# Reading a mixed surface: designing a minibinder for RsfS

The target is ribosomal silencing factor RsfS from *Helcobacillus massiliensis*, a member of a protein family that quiets translation by binding the large ribosomal subunit. Every structure and every outcome below is a computer prediction; nothing here has been tested in an assay.

Target sequence: MSIPQESIDMARVAGQAATDRLAENVIALDVSEQLAITDIFVIASADSERQVSAVCNGIEQDMHKAGYKLKRREGESDARWILMDFTDIVVHVQHAEDREFYALDRLWRDAPVIDLQLDDGRPAHH

Starting minibinder, 65 residues: PPLTEEEARERIEERLDEIEEDPNAILYLIPDLMRDLREYDKFNPAGAEALMERLEEIMEEARRR

The two are predicted to dock like this:
Amino acid sequence: MSIPQESIDMARVAGQAATDRLAENVIALDVSEQLAITDIFVIASADSERQVSAVCNGIEQDMHKAGYKLKRREGESDARWILMDFTDIVVHVQHAEDREFYALDRLWRDAPVIDLQLDDGRPAHH
Amino acid sequence: PPLTEEEARERIEERLDEIEEDPNAILYLIPDLMRDLREYDKFNPAGAEALMERLEEIMEEARRR
Repeated sequence: MSIPQESIDMARVAGQAATDRLAENVIALDVSEQLAITDIFVIASADSERQVSAVCNGIEQDMHKAGYKLKRREGESDARWILMDFTDIVVHVQHAEDREFYALDRLWRDAPVIDLQLDDGRPAHH
Repeated sequence: PPLTEEEARERIEERLDEIEEDPNAILYLIPDLMRDLREYDKFNPAGAEALMERLEEIMEEARRR
């Protein structure tokens, strides 16, 4: 089963947006064998609740600029795990401490990894 | 207000039952489920791990269908 290119394109925009806002451990997983509508989970983490929120705001902004509309967003109250549903992909941004406990990576550890092609030529200067 | 250990376990099990019937429910349930697992872990780490293992098993079965 192959994932539509548009879903991959969406995942790449979301992953780059997270990376641009200094999210950690940004990965994308093919979840299409388990879920009927969603093809890809993009997963990222950040070291504080404020940073989790900032990463999510950046993802929403960049996805909107690319023409991809957010369907719904969950988890706002404490900002330790925010889920952003774009239908074909779902983005999870988690506090780094919860990334290991929640075991989201465990649930899909055997899932194919989507190559996000993150821009490694970005300036590292601070 | 804080949940009792039994209340947390029951909420988690109800959500797992729902996901077992329809794996797509995880898209709506996972933030609340993981928050409740974190709270339950404070009472019973071994029990929380067992419930997490059940979730893993549910999702593995969904993949193998």

The chemical problem is a mixed surface. Greasy and aromatic target residues (Phe41, Trp81, Tyr102, Leu107, Trp108) lie among charges of both signs (Glu33, Arg72, Asp78, Arg106, Asp110), beside a loop running from Glu33 to Thr38. A binder must bury the greasy parts without leaving charges poorly matched. The starting design meets this surface with its helices 2 and 3.

Each step tests one substitution, or a few together, on the current lead, meaning the best-predicted design so far. A change is carried forward only if the prediction improves.

## 1. P23E + E49N + E60L

Q: What happens when the binder's Pro23 at the start of helix 2 becomes Glu, while on helix 3 Glu49 becomes Asn and Glu60 becomes Leu?

A: Predicted binding is essentially unchanged, so the starting design remains the current lead. Glu49 forms a salt bridge with the target's Arg106, and uncharged Asn49 keeps only a faint contact there. Glu60 sits near the target's Asp110, a repulsive pairing that Leu60 removes. These effects may offset each other, but the step cannot separate them. Residue 23 grazes Gln34 and Leu35 either way.

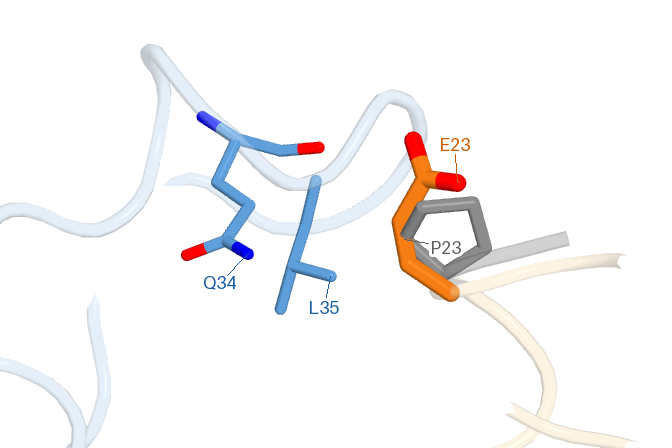
Close-up of P23E beside the target's Gln34 and Leu35, with the old side chain in gray, the new one in orange and the target in blue. Only one of the repeated predictions is pictured each time, with dashes for its possible hydrogen bonds; the discussion ignores those that don't recur across predictions.

## 2. L27V

Q: Leu27 faces the target from helix 2. What does the smaller Val do there?

A: The variant is a better predicted binder and becomes the current lead. Leu27 touches the target's Leu35 and Phe41, and its backbone hydrogen-bonds to Arg72. Val27 keeps Phe41, exchanges Leu35 for Ile37 and gives up the Arg72 bond. Nearby, the binder's Asn24 side chain gains a hydrogen bond to the backbone of Ile37, and Ile26 now meets Leu35. A plausible reading is that the slimmer greasy side chain lets its neighbors sit closer.

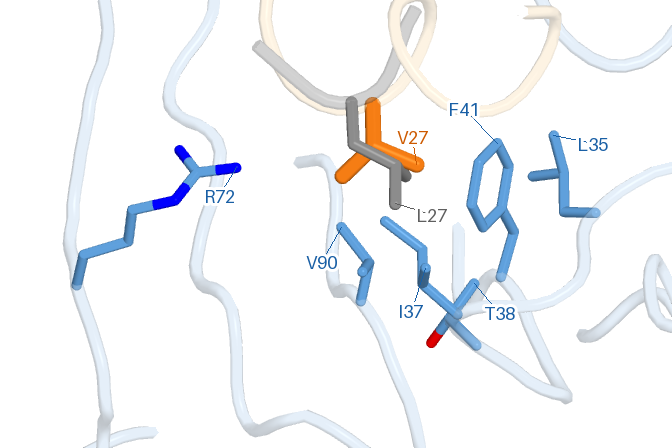
Close-up of L27V, with the target's Leu35, Ile37, Thr38, Phe41, Arg72 and Val90.

## 3. P31I + R64H

Q: What if Pro31 on helix 2 becomes Ile and Arg64, near the end of helix 3, becomes His?

A: Predicted binding is improved, and both substitutions are carried forward. Pro31 rests on the target's Trp81 and Leu83; Ile31 holds both and adds Glu74. Residue 64 has no lasting target contact before or after. The larger greasy side chain at 31 probably covers Trp81 better, though the pair was not split. There is a cost: Asn24 loses its bond to Ile37, and Ile26 loses Trp108.

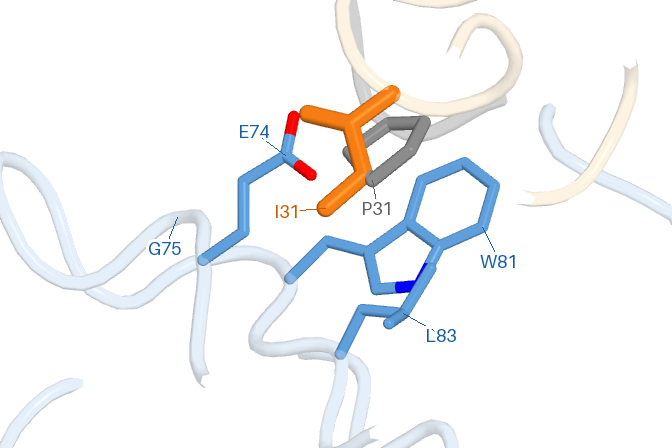
Close-up of P31I, with the target's Glu74, Gly75, Trp81 and Leu83.

## 4. M34S

Q: Met34, on helix 2, lies against two aromatic target residues. Can a small, polar Ser replace it?

A: The variant is predicted to score level with the current lead, which stays as it was. Met34 touches the target's Trp81 and Tyr102, while Ser34 reaches only Trp81. Elsewhere, the binder's Met59 picks up Leu107, which may make up for some of the lost greasy contact.

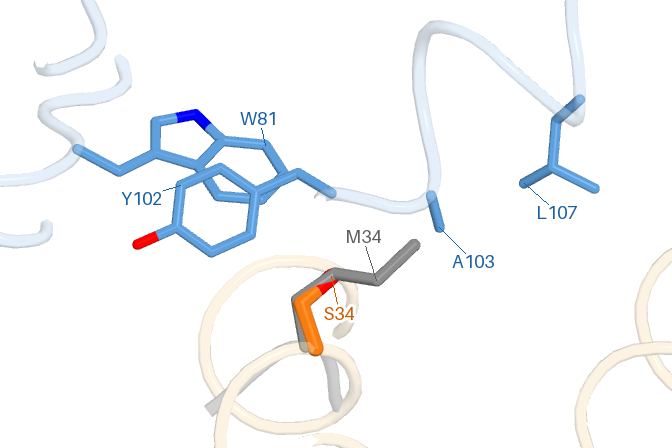
Close-up of M34S, with the target's Trp81, Tyr102, Ala103 and Leu107.

## 5. M34V

Q: And if the same Met34 becomes Val, smaller but still greasy?

A: Again there is no real change in predicted binding, and Met34 stays. Val34 keeps both Trp81 and Tyr102, so the local chemistry is largely preserved. Farther along helix 2, Arg38 moves away from the like-charged Arg80 of the target, and Asp41 loses its contact with Phe101. Side chains of quite different size seem to be tolerated at 34.

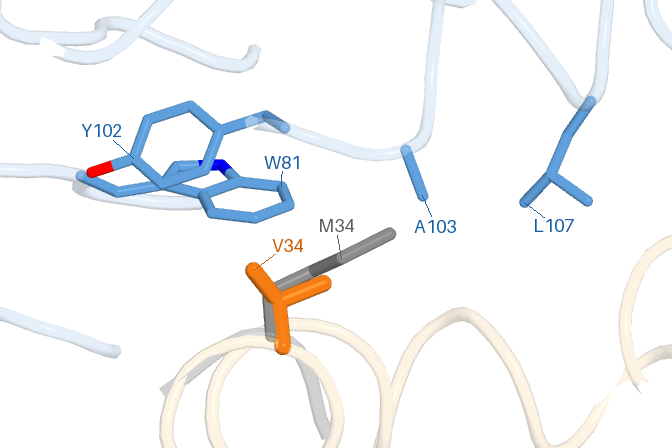
Close-up of M34V, with the target's Trp81, Tyr102, Ala103 and Leu107.

## 6. D41R + R65G

Q: What follows from reversing the charge at Asp41, at the far end of helix 2, while trimming the last residue, Arg65, to Gly?

A: The double variant is about as good a predicted binder as the current lead, so neither substitution is kept. Asp41 touches the target's Phe101, and Arg41 only grazes it. Arg65 makes a weak contact with Glu33 that Gly65 cannot. Both positions look peripheral, which would fit the flat result.

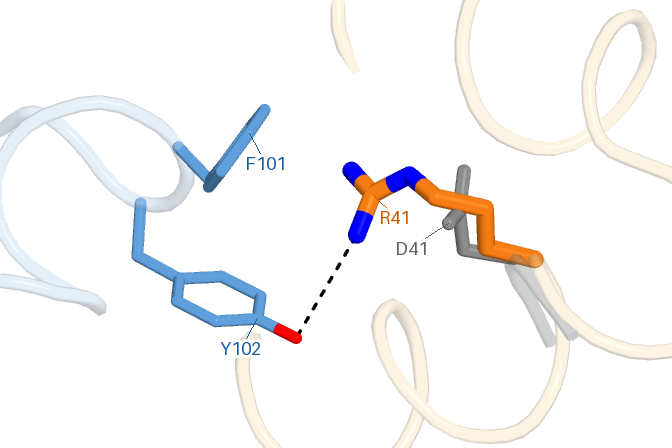
Close-up of D41R, with the target's Phe101 and Tyr102.

## 7. I26T

Q: Ile26 meets the target's Leu35 from helix 2. Can Thr, which is more polar, do the same job?

A: It is a poorer predicted binder, and Ile26 stays. Thr26 has no lasting contact with the target. The binder's Tyr28 gains Glu74 and a hydrogen bond to Asp85, but Asn24 loses its bond to the backbone of Ala36, Ile30 loses Trp81 and Ile31 loses Glu74. The likely reason is that a polar side chain is a weak partner for greasy Leu35.

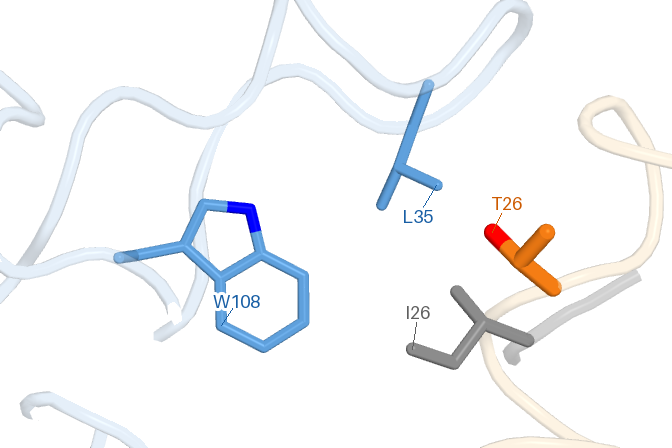
Close-up of I26T, with the target's Leu35 and Trp108.

## 8. P1S + N24D + R38K

Q: What do three substitutions do together: Pro1 to Ser at the chain's start, and on helix 2, Asn24 to Asp and Arg38 to Lys?

A: The triple variant scores above the current lead in the predictions and replaces it, so all three are carried forward. The Asn24 side chain hydrogen-bonds to the backbone of the target's Ala36; Asp24 bonds to the backbones of both Ala36 and Ile37 and also touches Leu35. Lys38 keeps Arg38's contacts, including the salt bridge with Asp98, and residue 1 touches nothing. The visible gain is therefore at 24, but no variant isolates it.

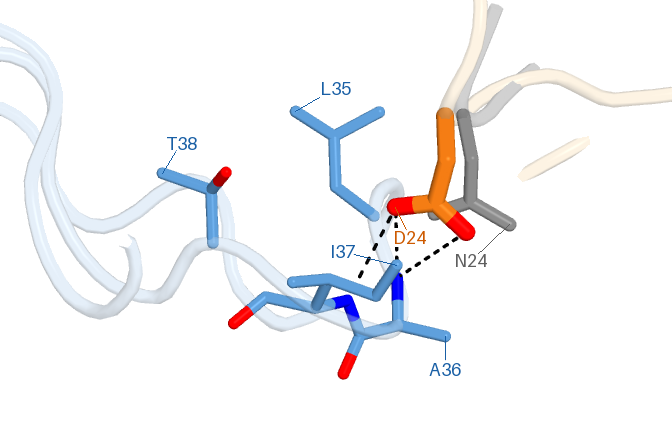
Close-up of N24D, with the target's Leu35, Ala36, Ile37 and Thr38.

## 9. R63N

Q: Arg63, near the end of helix 3, pairs with an acidic target residue. What if it becomes uncharged Asn?

A: Predicted binding is unchanged, and Arg63 stays. Arg63 forms a salt bridge with the target's Glu33 and lies on Gln34, whereas Asn63 makes only slight contact with either. The Met59 backbone also loses its hydrogen bond to Gln34. This salt bridge appears to contribute little, perhaps because it sits at the edge.

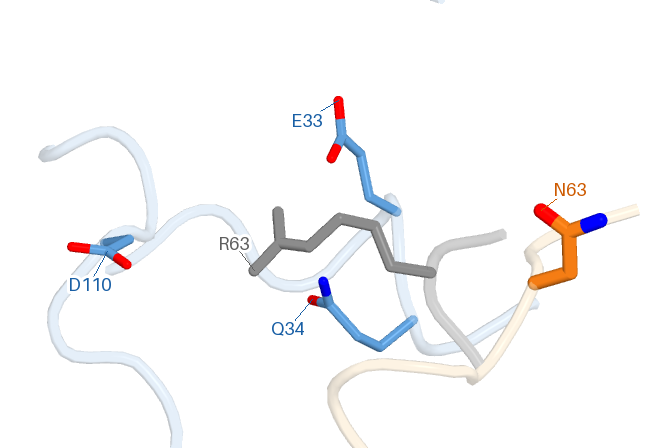
Close-up of R63N, with the target's Glu33, Gln34 and Asp110.

## 10. V27A

Q: Position 27 now holds Val. What happens if it shrinks again, to Ala?

A: The variant is a far poorer predicted binder, and Val27 stays. Val27 lies against the target's Phe41 and Val90; Ala27 has only marginal contact with Arg72 and Leu83. With a single substitution, the drop belongs to this position. Ala is probably too small to fill the greasy space that Val occupies.

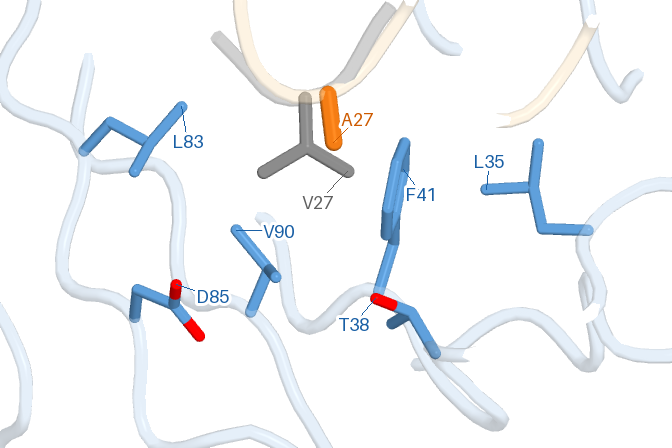
Close-up of V27A, with the target's Leu35, Thr38, Phe41, Leu83, Asp85 and Val90.

## 11. D24F + V27A + A62V

Q: What if Ala27 is tried alongside two larger greasy residues, Phe for Asp24 on helix 2 and Val for Ala62 on helix 3?

A: Predicted binding is sharply reduced, and the current lead stands. The model gives no reliable placement for this variant, so its new contacts cannot be read. In the current lead, Asp24 bonds to the loop backbone, Val27 meets Phe41 and Val90, and Ala62 touches Gln34. V27A alone already costs a great deal, so the other two substitutions evidently do not rescue it; their own effects stay unknown.

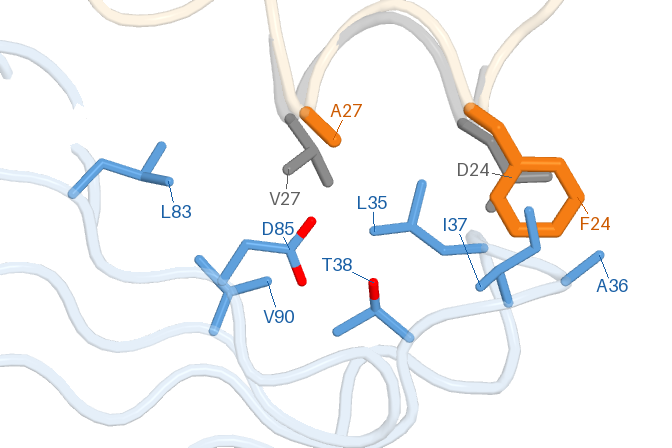
Close-up of D24F and V27A laid onto the earlier design's pose, with the target's Leu35, Ala36, Ile37, Thr38, Leu83, Asp85 and Val90.

## 12. L29H

Q: Leu29 is on helix 2 but makes no lasting contact with the target. Does changing it to His matter?

A: The variant is a better predicted binder and becomes the current lead. His29 does not touch the target either. Around it, the Val27 backbone gains a hydrogen bond to Arg72 and Met59 gains Gln34, while Val27 loses Val90 and Glu56 loses Leu107. These mixed shifts do not clearly explain the improvement.

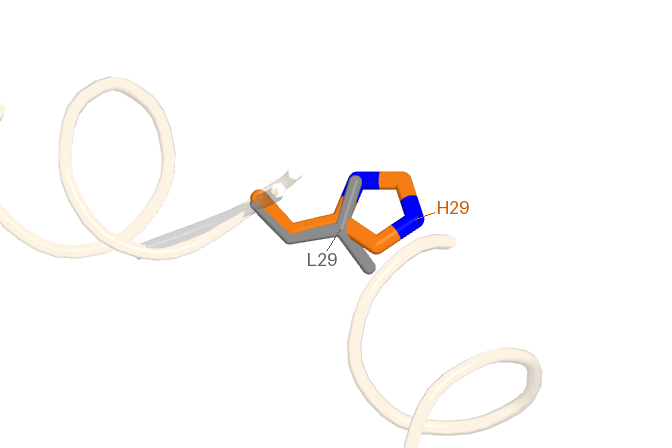
Close-up of L29H, where no target residue is near enough to be drawn.

## 13. A46E

Q: Ala46, on helix 3, also lies away from the target. What does a larger, charged Glu do?

A: Computed binding holds steady, and Ala46 stays. Neither residue makes a lasting target contact. The binder's Glu56 regains Leu107, with no visible benefit. A position this far from the target probably has little direct say in binding.

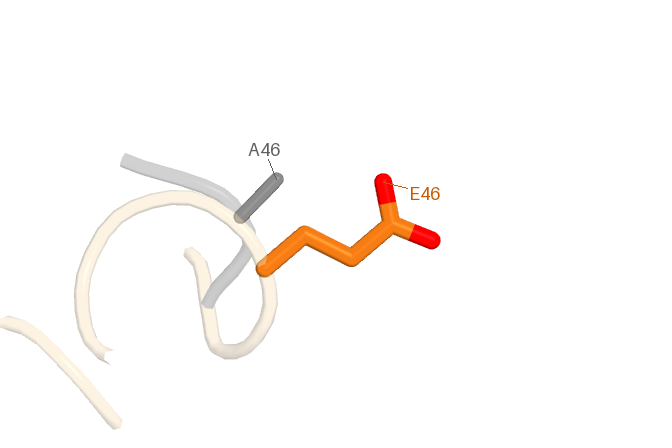
Close-up of A46E, where no target residue is near enough to be drawn.

## 14. P23A + I31Y + R35I

Q: What do three changes on helix 2 do together: Pro23 to Ala, Ile31 to Tyr and Arg35 to Ile?

A: The result is a poorer predicted binder, and none is kept. Tyr31 holds Trp81 but trades Glu74 for Gly75. Arg35 has a salt bridge with the target's Asp78; Ile35 touches Tyr102 instead. Ala23 grazes the same residues as Pro23. Losing the charge pair, which leaves Asp78 without its partner, is a reasonable suspect, but Tyr31 could also contribute.

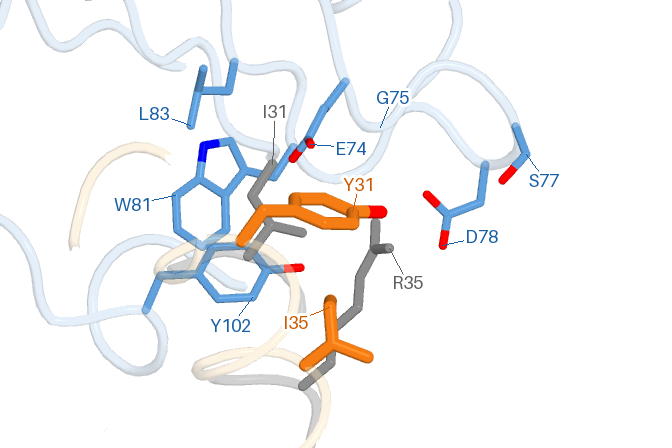
Close-up of I31Y and R35I, with the target's Glu74, Gly75, Ser77, Asp78, Trp81, Leu83 and Tyr102.

## 15. D41A

Q: Asp41 returns, this time changed to small, uncharged Ala. Does its charge matter?

A: Predicted binding is unchanged, and Asp41 stays. In the current lead neither residue has a lasting target contact. Val27 gains Leu83 and Val90, while Met59 loses Gln34. As with Arg at this position, the outcome suggests that residue 41 carries little of the interface.

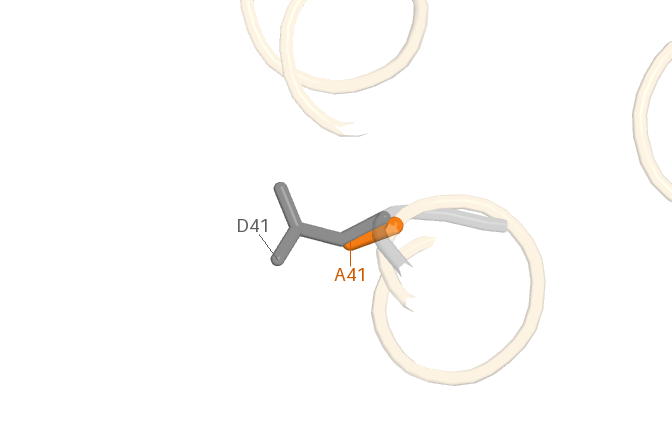
Close-up of D41A, where no target residue is near enough to be drawn.

## 16. V27P + E49D + E56D

Q: What if Val27 becomes Pro while two acids on helix 3, Glu49 and Glu56, are shortened to Asp?

A: This variant scores far below the current lead in the predictions, and all three are dropped. Pro27 loses Phe41 and the backbone bond to Arg72, touching Val90 instead. Asp49 loses the salt bridge with Arg106, while Asp56 keeps its own with Arg106 but not the one with Arg109. The shorter acids probably reach less well, though the blame cannot be divided.

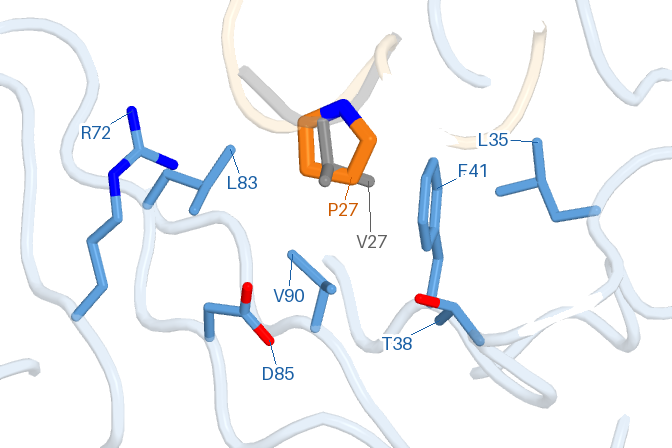
Close-up of V27P, with the target's Leu35, Thr38, Phe41, Arg72, Leu83, Asp85 and Val90.

## 17. D24N + E49D + M59D

Q: What if Asp24 goes back to Asn while, on helix 3, Glu49 becomes Asp and Met59 becomes Asp?

A: It is a much poorer predicted binder, and the current lead stays. Asn24 keeps both backbone hydrogen bonds, to Ala36 and Ile37, losing only Leu35. Asp49 again loses Arg106. Asp59 gains a hydrogen bond to Trp108, but the Met59 backbone bond to Gln34 is gone. Putting a charge where greasy Met59 sat may hurt, yet no single substitution can be blamed.

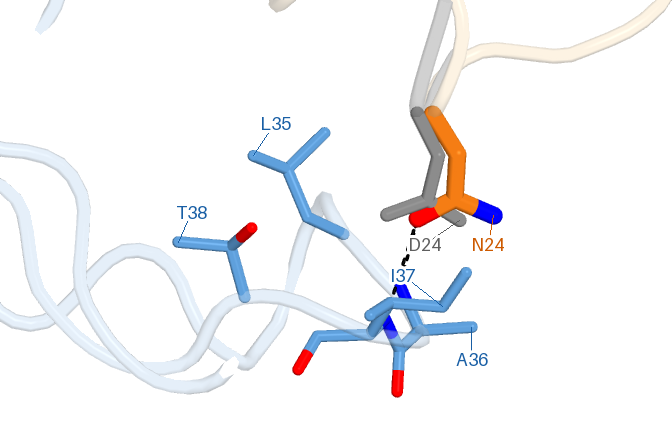
Close-up of D24N, with the target's Leu35, Ala36, Ile37 and Thr38.

## 18. I26N + Y28Q + L55M

Q: What if two contact residues on helix 2 turn polar, Ile26 to Asn and Tyr28 to Gln, while Leu55 on helix 3 becomes Met?

A: Predicted binding is greatly reduced, and nothing is carried forward. The variant has no trustworthy modelled position, so only the old contacts can be discussed. Ile26 meets Leu35 and Trp108, Tyr28 hydrogen-bonds to Lys71 and lies on Arg72, and Leu55 touches Leu107. Losing greasy character at 26 is a likely contributor, in keeping with the Thr result, but the shares are unknown.

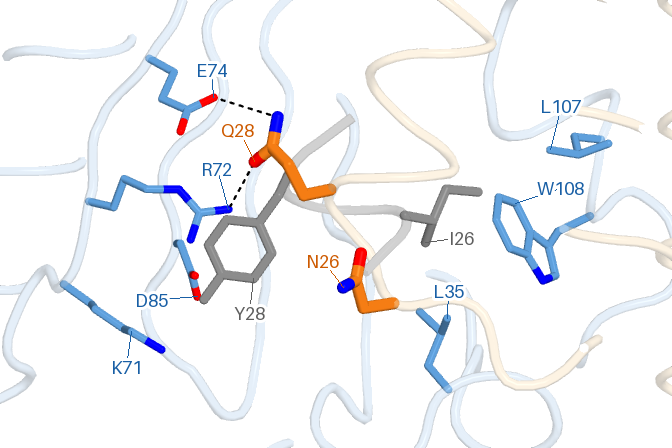
Close-up of Y28Q and I26N, with the target's Leu35, Lys71, Arg72, Glu74, Asp85, Leu107 and Trp108.

## 19. D32N + M34A + L55K

Q: What do Asp32 to Asn and Met34 to Ala on helix 2 do, combined with Leu55 to Lys on helix 3?

A: The variant is a far poorer predicted binder, so the current lead holds. Ala34 loses Trp81 and Tyr102 and touches Glu100 instead. Lys55 still meets Leu107, but with a charged side chain in place of a greasy one. Residue 32 has no lasting contact either way. Since Ser and Val are tolerated at 34, L55K is a fair suspect, though it was never tried alone.

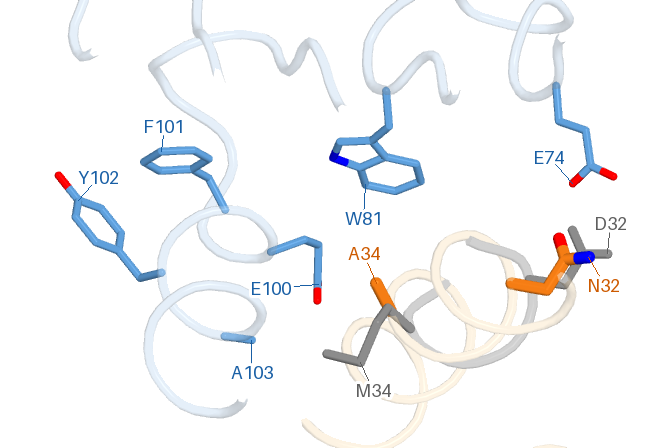
Close-up of M34A and D32N, with the target's Glu74, Trp81, Glu100, Phe101, Tyr102 and Ala103.

## The final design

The best-predicted design is the lead from step 12. It carries P1S, N24D, L27V, L29H, P31I, R38K and R64H, and is predicted to bind far better than the start, with a confidently modelled interface.

Final sequence: SPLTEEEARERIEERLDEIEEDPDAIVYHIIDLMRDLKEYDKFNPAGAEALMERLEEIMEEARHR

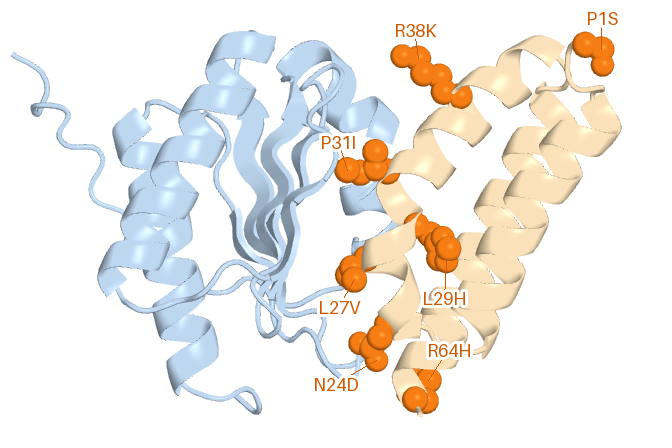
The whole final complex, with the target in pale blue, the binder in pale orange and the side chains that differ from the start as orange spheres.

## What this target wants from a binder

The predictions favor a greasy stripe along helix 2. Position 27 is the most sensitive one tested: Val is preferred to Leu, and Ala is much worse. Pro27 appears only in a failed combination. Position 26 wants a greasy residue such as Ile against Leu35 and Trp108, since Thr alone weakens the prediction. At 31, Ile against Trp81 is favored, although both Pro and Tyr were compared only alongside other changes. Position 34 is more forgiving, accepting Met, Val or Ser.

Around that stripe, polar groups need partners. A small side chain at 24 that can hydrogen-bond to the backbone of Ala36 and Ile37 suits the loop; Asp is in the best design, and Asn can make the same bonds. Arg35 pairs with Asp78, and Glu49 and Glu56 pair with Arg106. Keeping these is sensible, but the evidence is mixed: Asn49 came at no net cost in its combination, and Asp49 appears only in combinations that failed. Arg63 looks dispensable.

On helix 3, greasy residues at 55 and 59, near Leu107 and Gln34, are the cautious choice, because the charged replacements appear only in failed combinations. Positions 41 and 46 tolerate change. The gain from His29 is a reminder that a residue without target contact can still shift a prediction for reasons the contacts do not show.

What to avoid, then, is shrinking residue 27 to Ala, making 26 polar, or giving up several contacts at once.